A binding site built mostly from helices poses a mixed chemical problem: aromatic and aliphatic side chains lie beside charged and polar ones, and a binder must cover the former without leaving the latter buried and unpaired. The target here is the lysozyme inhibitor LprI-like N-terminal domain-containing protein from Paraburkholderia, possibly a single domain of it, and the binder is a 122-residue nanobody. All structures and binding effects below are computational predictions that only experiment could confirm.

Target sequence: MLANCDANQMSLNFCAWRDRVVAEQKLQDVVEDKSAKFPSCKARLEKKIAGWKKRRDASCKKSAEVKYGGGSILPMEIAACQTAETDHMTKVVGSIRRCD

Starting nanobody: QVQLVESGGGLVQPGGSLRLSCAASGRDAGRISSYAMAWFRQAPGQGLEAVATISGDGSNTYYADSVKGRFTISRDNSKNTLYLQMNSLRAEDTAVYYCAAFDEDNLFDEYWGQGTLVTVSS

The two are predicted to dock like this:
């Protein structure tokens, strides 16, 4: 497995992208499991995730720009923020017990 | 407008070989030649795992430890095609394999295939 980016000579941007991709698949897996358990929630949950994703992206871009003002590490910082927010949303979705 | 399509998956016995291909098509398929590309896989009940990556010009490659020495990633930018040669296949390699292309300068500019199934079984 690719456990340690520092040891592998991959660019920090690529590693941050990989981590975001993995986190997003994990969220998608939990959303699918929840939708299977509560089929009437499926459309509402999909809409909630789509809206949240837009807010995540805007927030992470703004936060990184305020902190660094731009530059070569900005894509890495945005992706890292997205990973953290996605991990948090995975926990939120996993705790859903009903569709209200 | 880029579409990535994987092919070459199938059923193979342990110790066997397969070659996966990922072809870029569509109006903007030529843009892929400057993108880093990767193979990911997801086995049943497991999370998504990065398998191998290759830089846009093909000069840098990286492999997961579990596949080093058995798998080779390559690309042909004249055909906008990514390959994964898989040798000495094991049951643990059973997964859906996904092709991805990624602009390292813009982490939101990415493309994904729909996956191809590889089953390694007696």
């Amino acid at each position: 497995m690719l456990a340690n980016c520092d040891a592998n000579q991959m660019s920090l941007n690529f590693c941050a992208w990989r981590d975001r991709v993995v986190a997003e698949q994990k969220l998608q897996d939990v959303v699918e499991d929840k939708s299977a358990k509560f089929p009437s929630c499926k459309a509402r949950l999909e809409k909630k995730i789509a809206g949240w994703k837009k807010r995540r992206d805007a927030s992470c871009k703004k936060s990184a720009e305020v902190k660094y003002g731009g530059g070569s590490i900005l894509p890495m910082e945005i992706a890292a923020c997205q990973t953290a927010e996605t991990d948090h949303m995975t926990k939120v979705v996993g705790s859903i017990r009903r569709c209200d | 407008q880029v579409q990535l399509v994987e092919s070459g998956g199938g059923l193979v016995q342990p110790g066997g070989s397969l070659r996966l291909s990922c072809a870029a098509s569509g109006r903007d398929a030529g843009r892929i030649s400057s993108y880093a590309m990767a193979w990911f896989r997801q086995a049943p009940g497991q999370g998504l795992e990065a398998v191998a990556t290759i830089s846009g010009d093909g000069s840098n490659t990286y492999y997961a430890d579990s596949v080093k020495g058995r798998f080779t990633i390559s690309r042909d930018n004249s055909k906008n095609t990514l390959y994964l040669q898989m040798n000495s296949l094991r049951a643990e390699d059973t997964a859906v394999y996904y092709c991805a292309a990624f602009d390292e300068d813009n982490l939101f500019d990415e493309y994904w295939g729909q996956g191809t199934l590889v089953t390694v079984s007696s």

Numbering runs sequentially along each chain and follows no antibody scheme. At the start, the nanobody meets the target with two of its loops, CDR2 and CDR3, and with framework residues such as Phe40 and Trp112, which lie against target Trp17 and Val21. Each mutant is made from and compared with the working design, the best one found so far.

The first mutant, A100V/E110F in CDR3, is predicted to destabilize the complex severely. In the starting design, binder Ala100 rests against target Trp17, while binder Glu110 lies against the same indole, hydrogen-bonds to it and forms a salt bridge with target Arg20. The mutant cannot be placed reliably on the target. Phenylalanine can make neither polar interaction and valine may crowd the indole, so either substitution could be responsible.

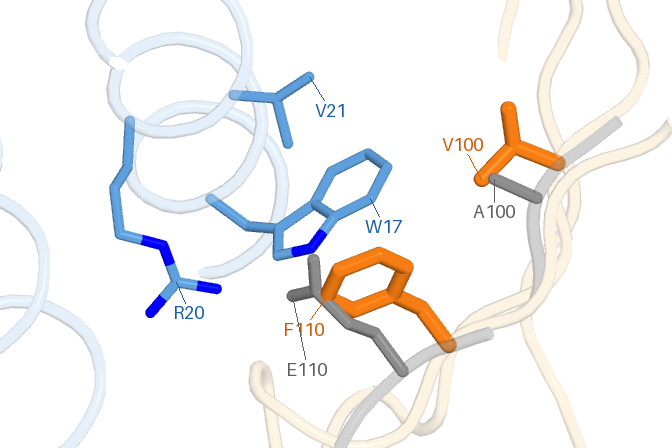
A100V/E110F near target Trp17, Arg20 and Val21, with old side chains in gray, new ones in orange and target residues in blue. These views use one predicted model apiece and draw its polar contacts as dashes; some don't hold up in repeat predictions, and the text doesn't count them.

With Y62A/E110S, the modelled interface deteriorates. Alanine removes the CDR2 ring that covers target Asn8 and Met10, and serine lacks the charge that pairs with Arg20. Both losses are plausible causes, but the mutant has no dependable bound structure in which to examine them.

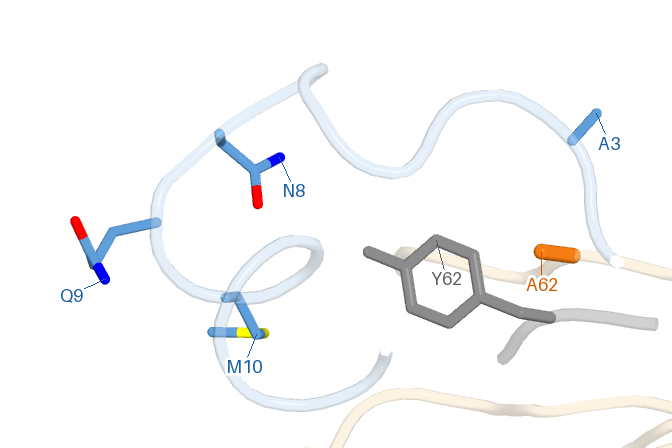
Y62A beside target Ala3, Asn8, Gln9 and Met10.

R31I/F108G leaves predicted binding about the same, so the starting design stays. Position 31 in CDR1 makes no lasting contact with either side chain. In CDR3, glycine gives up the packing of Phe108 against target Ile78 and Gln82, and nearby backbone hydrogen bonds to target Asn13 and Arg20 disappear. The contacts do not explain why this costs so little.

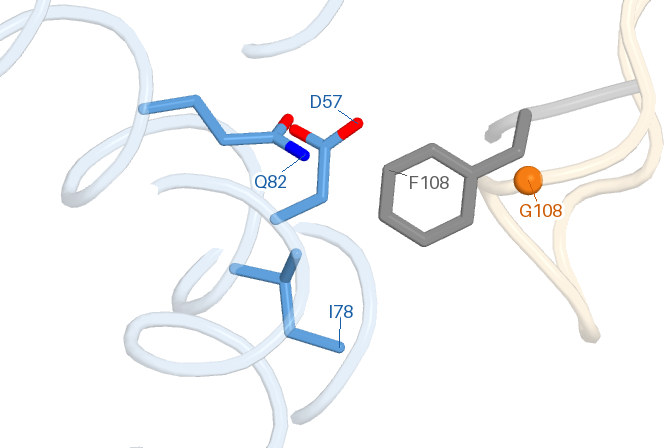
F108G with target Asp57, Ile78 and Gln82.

The single substitution F102Y is predicted to destabilize the complex. Phe102 of CDR3 sits against target Phe14 and Trp17, and tyrosine adds only a hydroxyl. That group may be hard to accommodate in the loop as it stands, although the mutant's placement is too uncertain to tell.

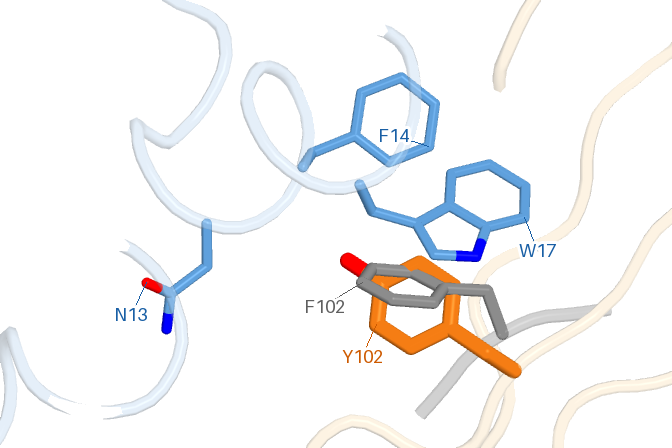
F102Y overlaid on the earlier design's pose, near target Asn13, Phe14 and Trp17.

When CDR2 receives T53N/Y62R, the modelled interface deteriorates. Binder Thr53 originally touches target Phe14, and Tyr62 meets Asn8 and Met10. No trustworthy arrangement emerges for the mutant. More polar side chains may suit this largely hydrophobic patch poorly, but their separate effects are unknown.

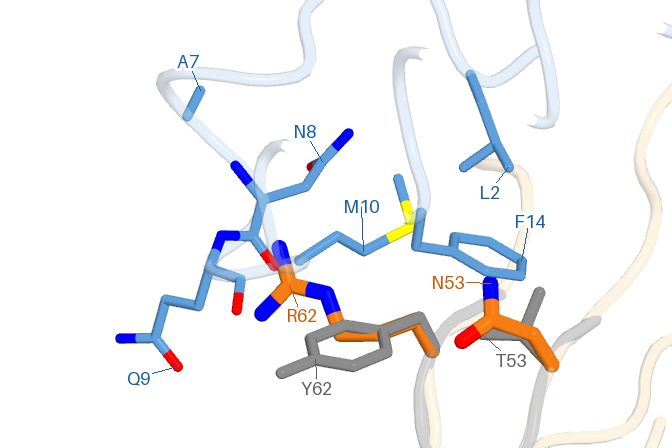
T53N/Y62R superimposed on the earlier design's pose, with target Asn8, Met10 and Phe14.

F102Y/E110D is predicted to stabilize the complex and becomes the working design. Binder Tyr102 keeps the contacts with target Phe14 and Trp17, while Asp110 preserves the packing and hydrogen bond to Trp17 and the salt bridge to Arg20. Since F102Y alone is unfavorable, the shorter acid makes the difference when tyrosine is present. The partners are unchanged, so the gain may lie in how the two side chains fit together around the indole.

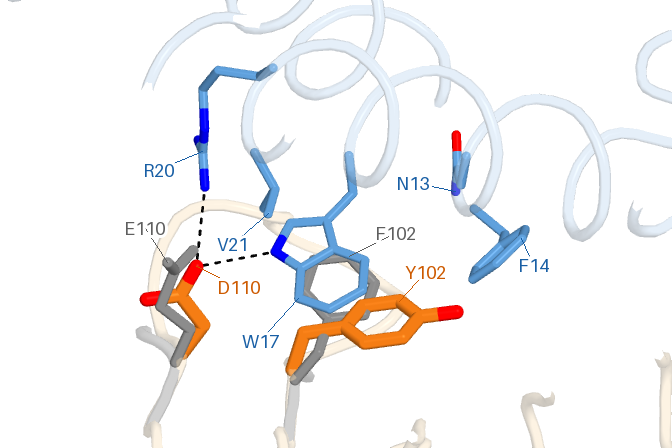
F102Y/E110D around target Phe14, Trp17 and Arg20.

On adding F108M, the modelled interface improves, and the substitution is carried forward. In the working design, binder Phe108 contacts target Pro75, Ile78, Ala79 and Gln82; methionine instead lies along Arg20 and Gln82. Elsewhere, binder Tyr62 and Ala64 reach target Leu2 and Met1, respectively, while Glu104 loses its backbone hydrogen bond to Asn13. A flexible side chain may let the nanobody settle more comfortably.

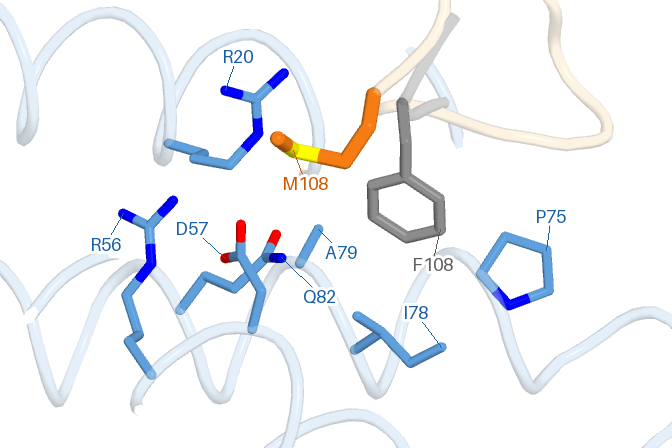
F108M among target Arg20, Pro75, Ile78, Ala79 and Gln82.

Y102K is predicted to destabilize the complex. Lysine still touches target Trp17, but it leaves Phe14 and brings a positive charge close to Arg20. Binder Leu107 also loses its contact with Trp17 and its backbone hydrogen bond to Arg20. Charge repulsion and the missing ring probably both contribute.

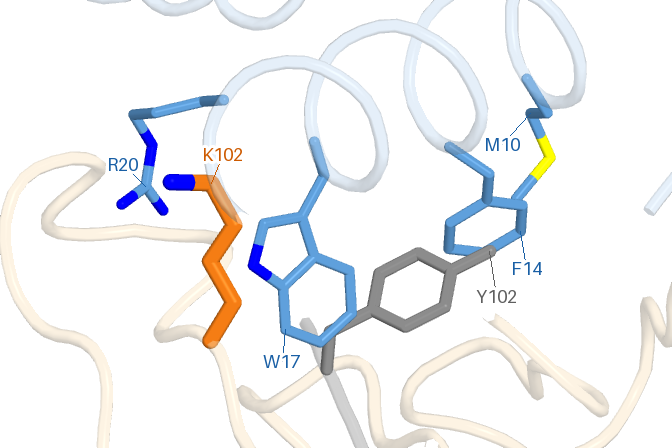
Y102K facing target Phe14, Trp17 and Arg20.

The modelled interface deteriorates sharply with D110Y. The binder loses the carboxylate that links target Trp17 and Arg20, and no reliable binding mode remains. Because this substitution stands alone, it suggests that a bulky neutral ring cannot replace the acid, even with a hydroxyl available for hydrogen bonding.

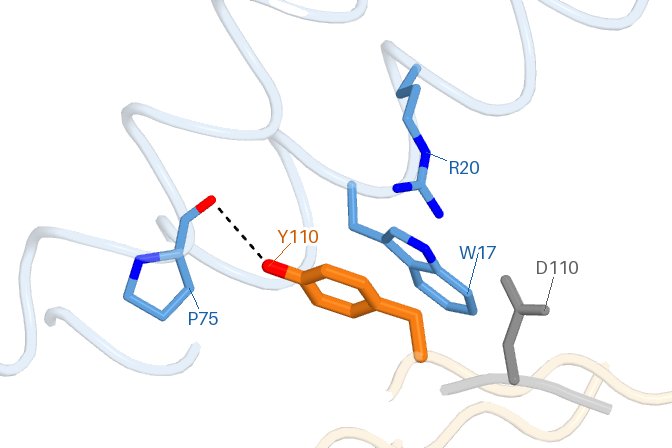
D110Y next to target Trp17, Arg20 and Pro75.

L107F/D110G is predicted to destabilize the complex greatly. Leu107 of CDR3 normally fits against target Trp17 and Pro75, with its backbone bonded to Arg20; where the mutant sits is unresolved. Removing the acid at 110 could be sufficient explanation, so the larger ring at 107 cannot be judged separately.

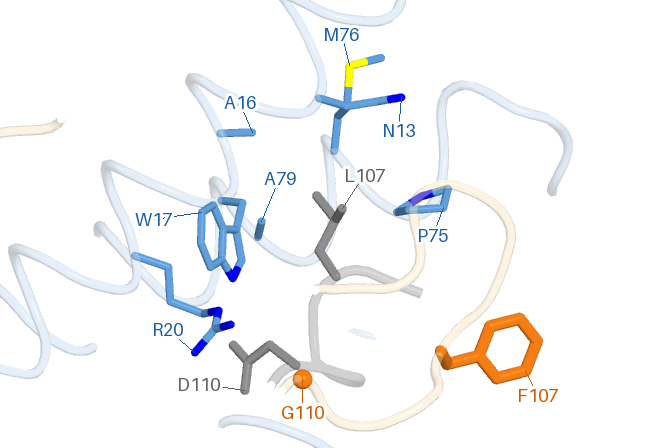
L107F/D110G laid onto the earlier design's pose, near target Trp17, Arg20 and Pro75.

With Y102V, the modelled interface deteriorates. Valine retains target Trp17 but no longer reaches Phe14. Binder Ala36 takes over from Ala50 in touching Phe14, and packing against target Met1 and Leu2 is lost. Valine is uncharged, so this result points to the value of tyrosine's own size and chemistry.

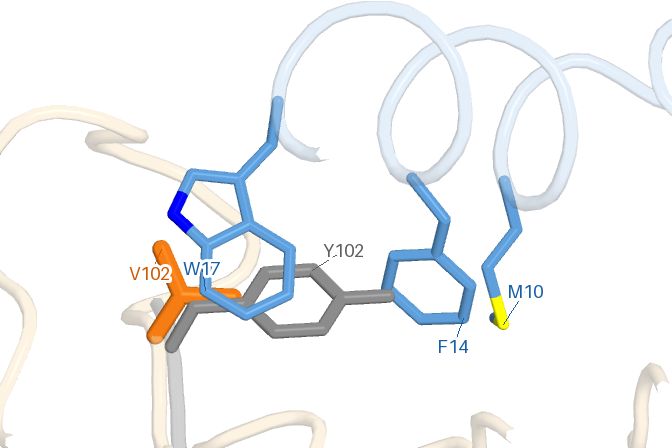
Y102V with target Met10, Phe14 and Trp17.

T53W in CDR2 is predicted to stabilize the complex and joins the working design. Threonine touches only target Phe14, whereas tryptophan spans Met10 and Phe14. Broader coverage of this hydrophobic patch apparently outweighs losing the contact of binder Ala50 with Phe14 and those of Ala64 and Asp65 with target Met1.

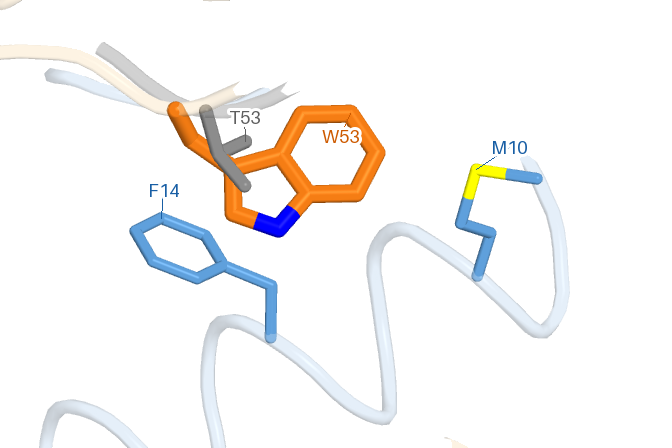
T53W against target Met10 and Phe14.

Y62N causes the modelled interface to deteriorate. Binder Tyr62 now rests on target Ala3, and asparagine replaces that packing with a hydrogen bond to the Ala3 backbone. Binder Tyr63 and Asp65 also gain backbone bonds to target Ala3 and Met1. Such bonds compete with water and may not repay the loss of the ring.

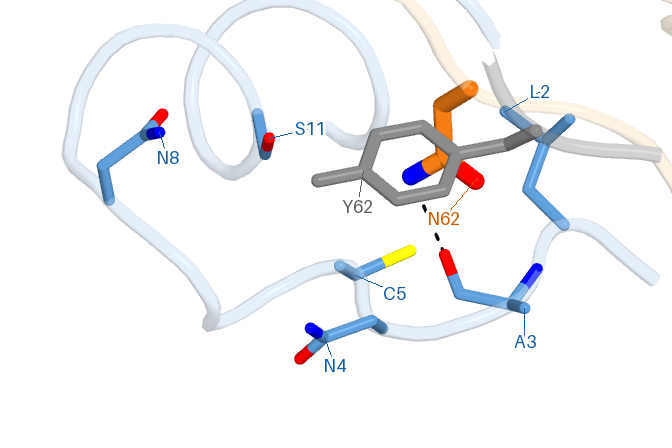
Y62N near target Leu2, Ala3, Asn4 and Asn8.

The reversion Y102F is predicted to destabilize the complex strongly. Tyrosine at this stage contacts target Trp17, and phenylalanine contacts both Phe14 and Trp17, so packing does not account for the result. The hydroxyl, unfavorable in the starting design, is now valuable. Its effect seems to depend on the surrounding substitutions, plausibly on binder Asp110.

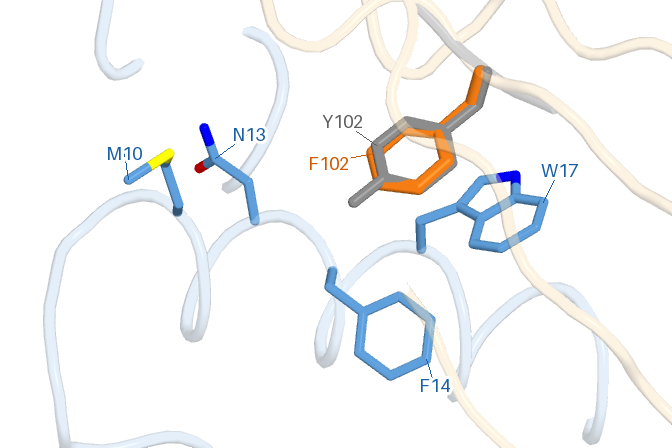
Y102F beside target Asn13, Phe14 and Trp17.

For M108Y, the modelled interface deteriorates. Binder Met108 now extends across target Asp57 and Gln82, while tyrosine keeps only Gln82. A rigid ring may follow this surface less well than a flexible chain, in keeping with the earlier gain from F108M.

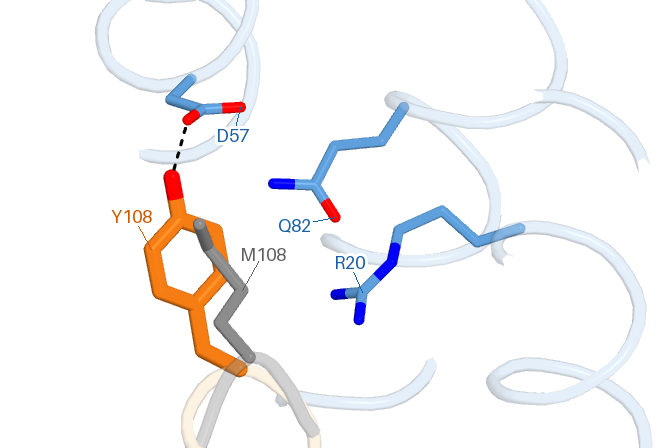
M108Y with target Arg20, Asp57 and Gln82.

M108G is predicted to destabilize the complex as well. Glycine holds no persistent contact, and the nanobody shifts: Leu107 loses target Asn13, Trp17 and Arg20, while Trp53 gains Trp17 and Tyr62 gains Asn8 and Ser11. Methionine may help seat CDR3. Glycine cost little in the earlier R31I/F108G mutant, perhaps because it replaced a less useful phenylalanine.

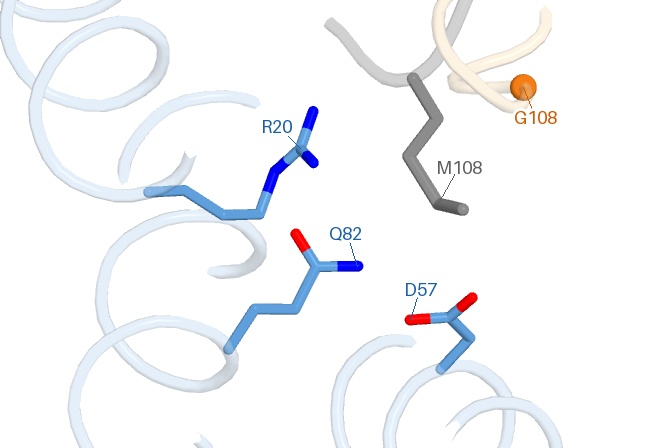
M108G near target Arg20, Asp57 and Gln82.

W53R leaves the modelled interface about as favorable as before, and tryptophan is retained. Arginine keeps the contact with target Phe14 but loses Met10. Its long chain and flat guanidinium group may cover the aromatic ring adequately, suggesting that size matters more here than strict hydrophobicity or reaching Met10.

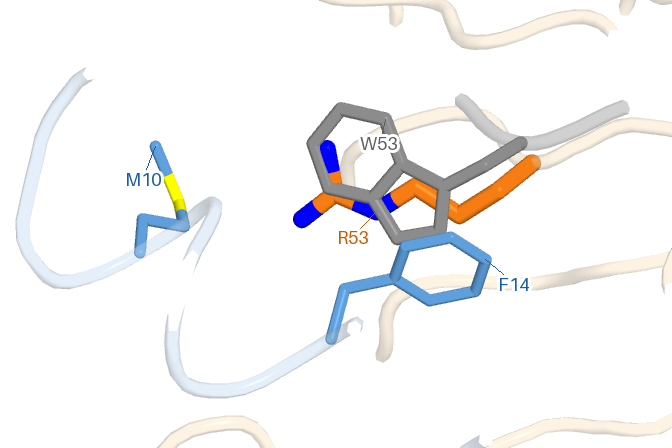
W53R alongside target Met10 and Phe14.

Combining Y62N/M108Y is predicted to destabilize the complex. Binder Asn62 again bonds to the backbone of target Ala3, and Tyr108 meets Asp57, Lys61 and Ile78 while leaving Gln82. Meanwhile, binder Leu107 and Trp112 both come away from target Trp17. Each substitution is unfavorable alone, and together they seem to trade central packing for peripheral contacts.

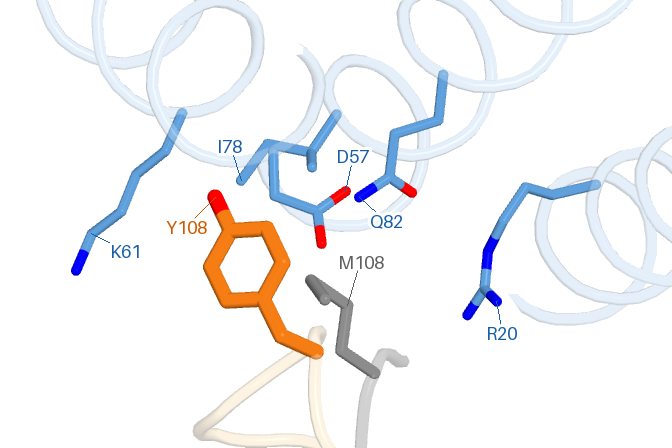
M108Y among target Asp57, Lys61, Ile78 and Gln82.

G56S/M108Y makes no appreciable difference to predicted stability and is not adopted. Neither glycine nor serine at CDR2 position 56 stays in contact with the target, and binder Tyr108 lies against target Arg20 instead of Asp57 and Gln82. Serine may offset the tyrosine's cost indirectly, but the contacts do not show how.

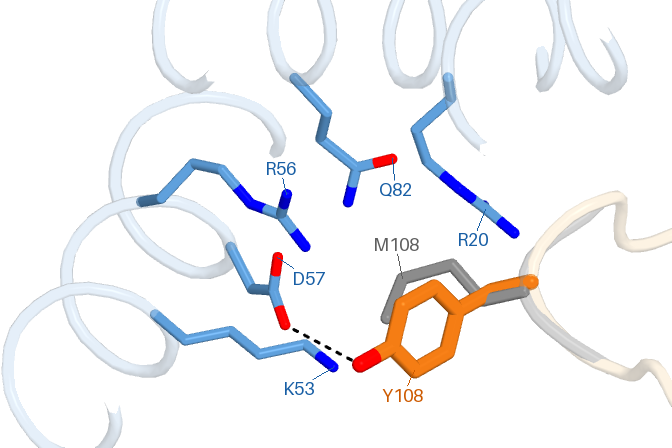
M108Y beside target Arg20, Arg56, Asp57 and Gln82.

The best design overall carries T53W/F102Y/F108M/E110D. It is predicted to bind far better than the starting nanobody, with moderate confidence in the modelled interface.

Final nanobody: QVQLVESGGGLVQPGGSLRLSCAASGRDAGRISSYAMAWFRQAPGQGLEAVAWISGDGSNTYYADSVKGRFTISRDNSKNTLYLQMNSLRAEDTAVYYCAAYDEDNLMDDYWGQGTLVTVSS

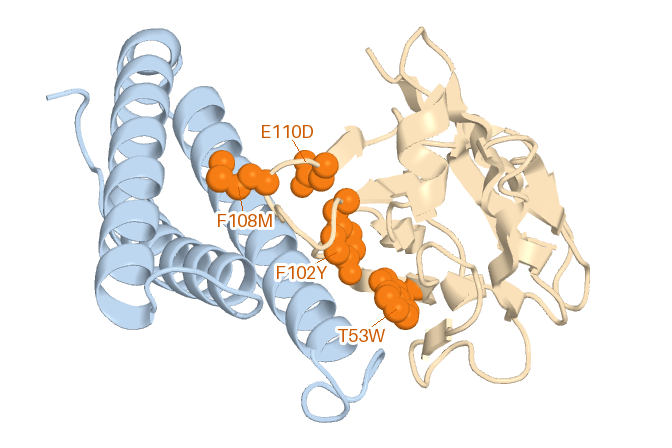
The final complex, with the target in pale blue, the binder in pale orange and side chains that differ from the start as orange spheres.

The predictions favor a binder that encloses target Trp17 and pairs with the neighboring Arg20. Binder Ala38, Phe40, Ala100, Tyr102, Leu107 and Trp112 surround the indole, and an acid at position 110 engages both target residues. Aspartate at 110 and tyrosine at 102 are best treated as a pair. Around this core, the models prefer a large side chain at 53 over target Phe14, either tryptophan or arginine, along with tyrosine at 62 and a flexible methionine at 108.

They argue against removing the acid at 110, replacing Tyr102 with lysine, valine or even phenylalanine once Asp110 is in place, and exchanging the ring at 62 for peripheral hydrogen bonds. At 108, neither an aromatic ring nor glycine offers a predicted advantage over methionine.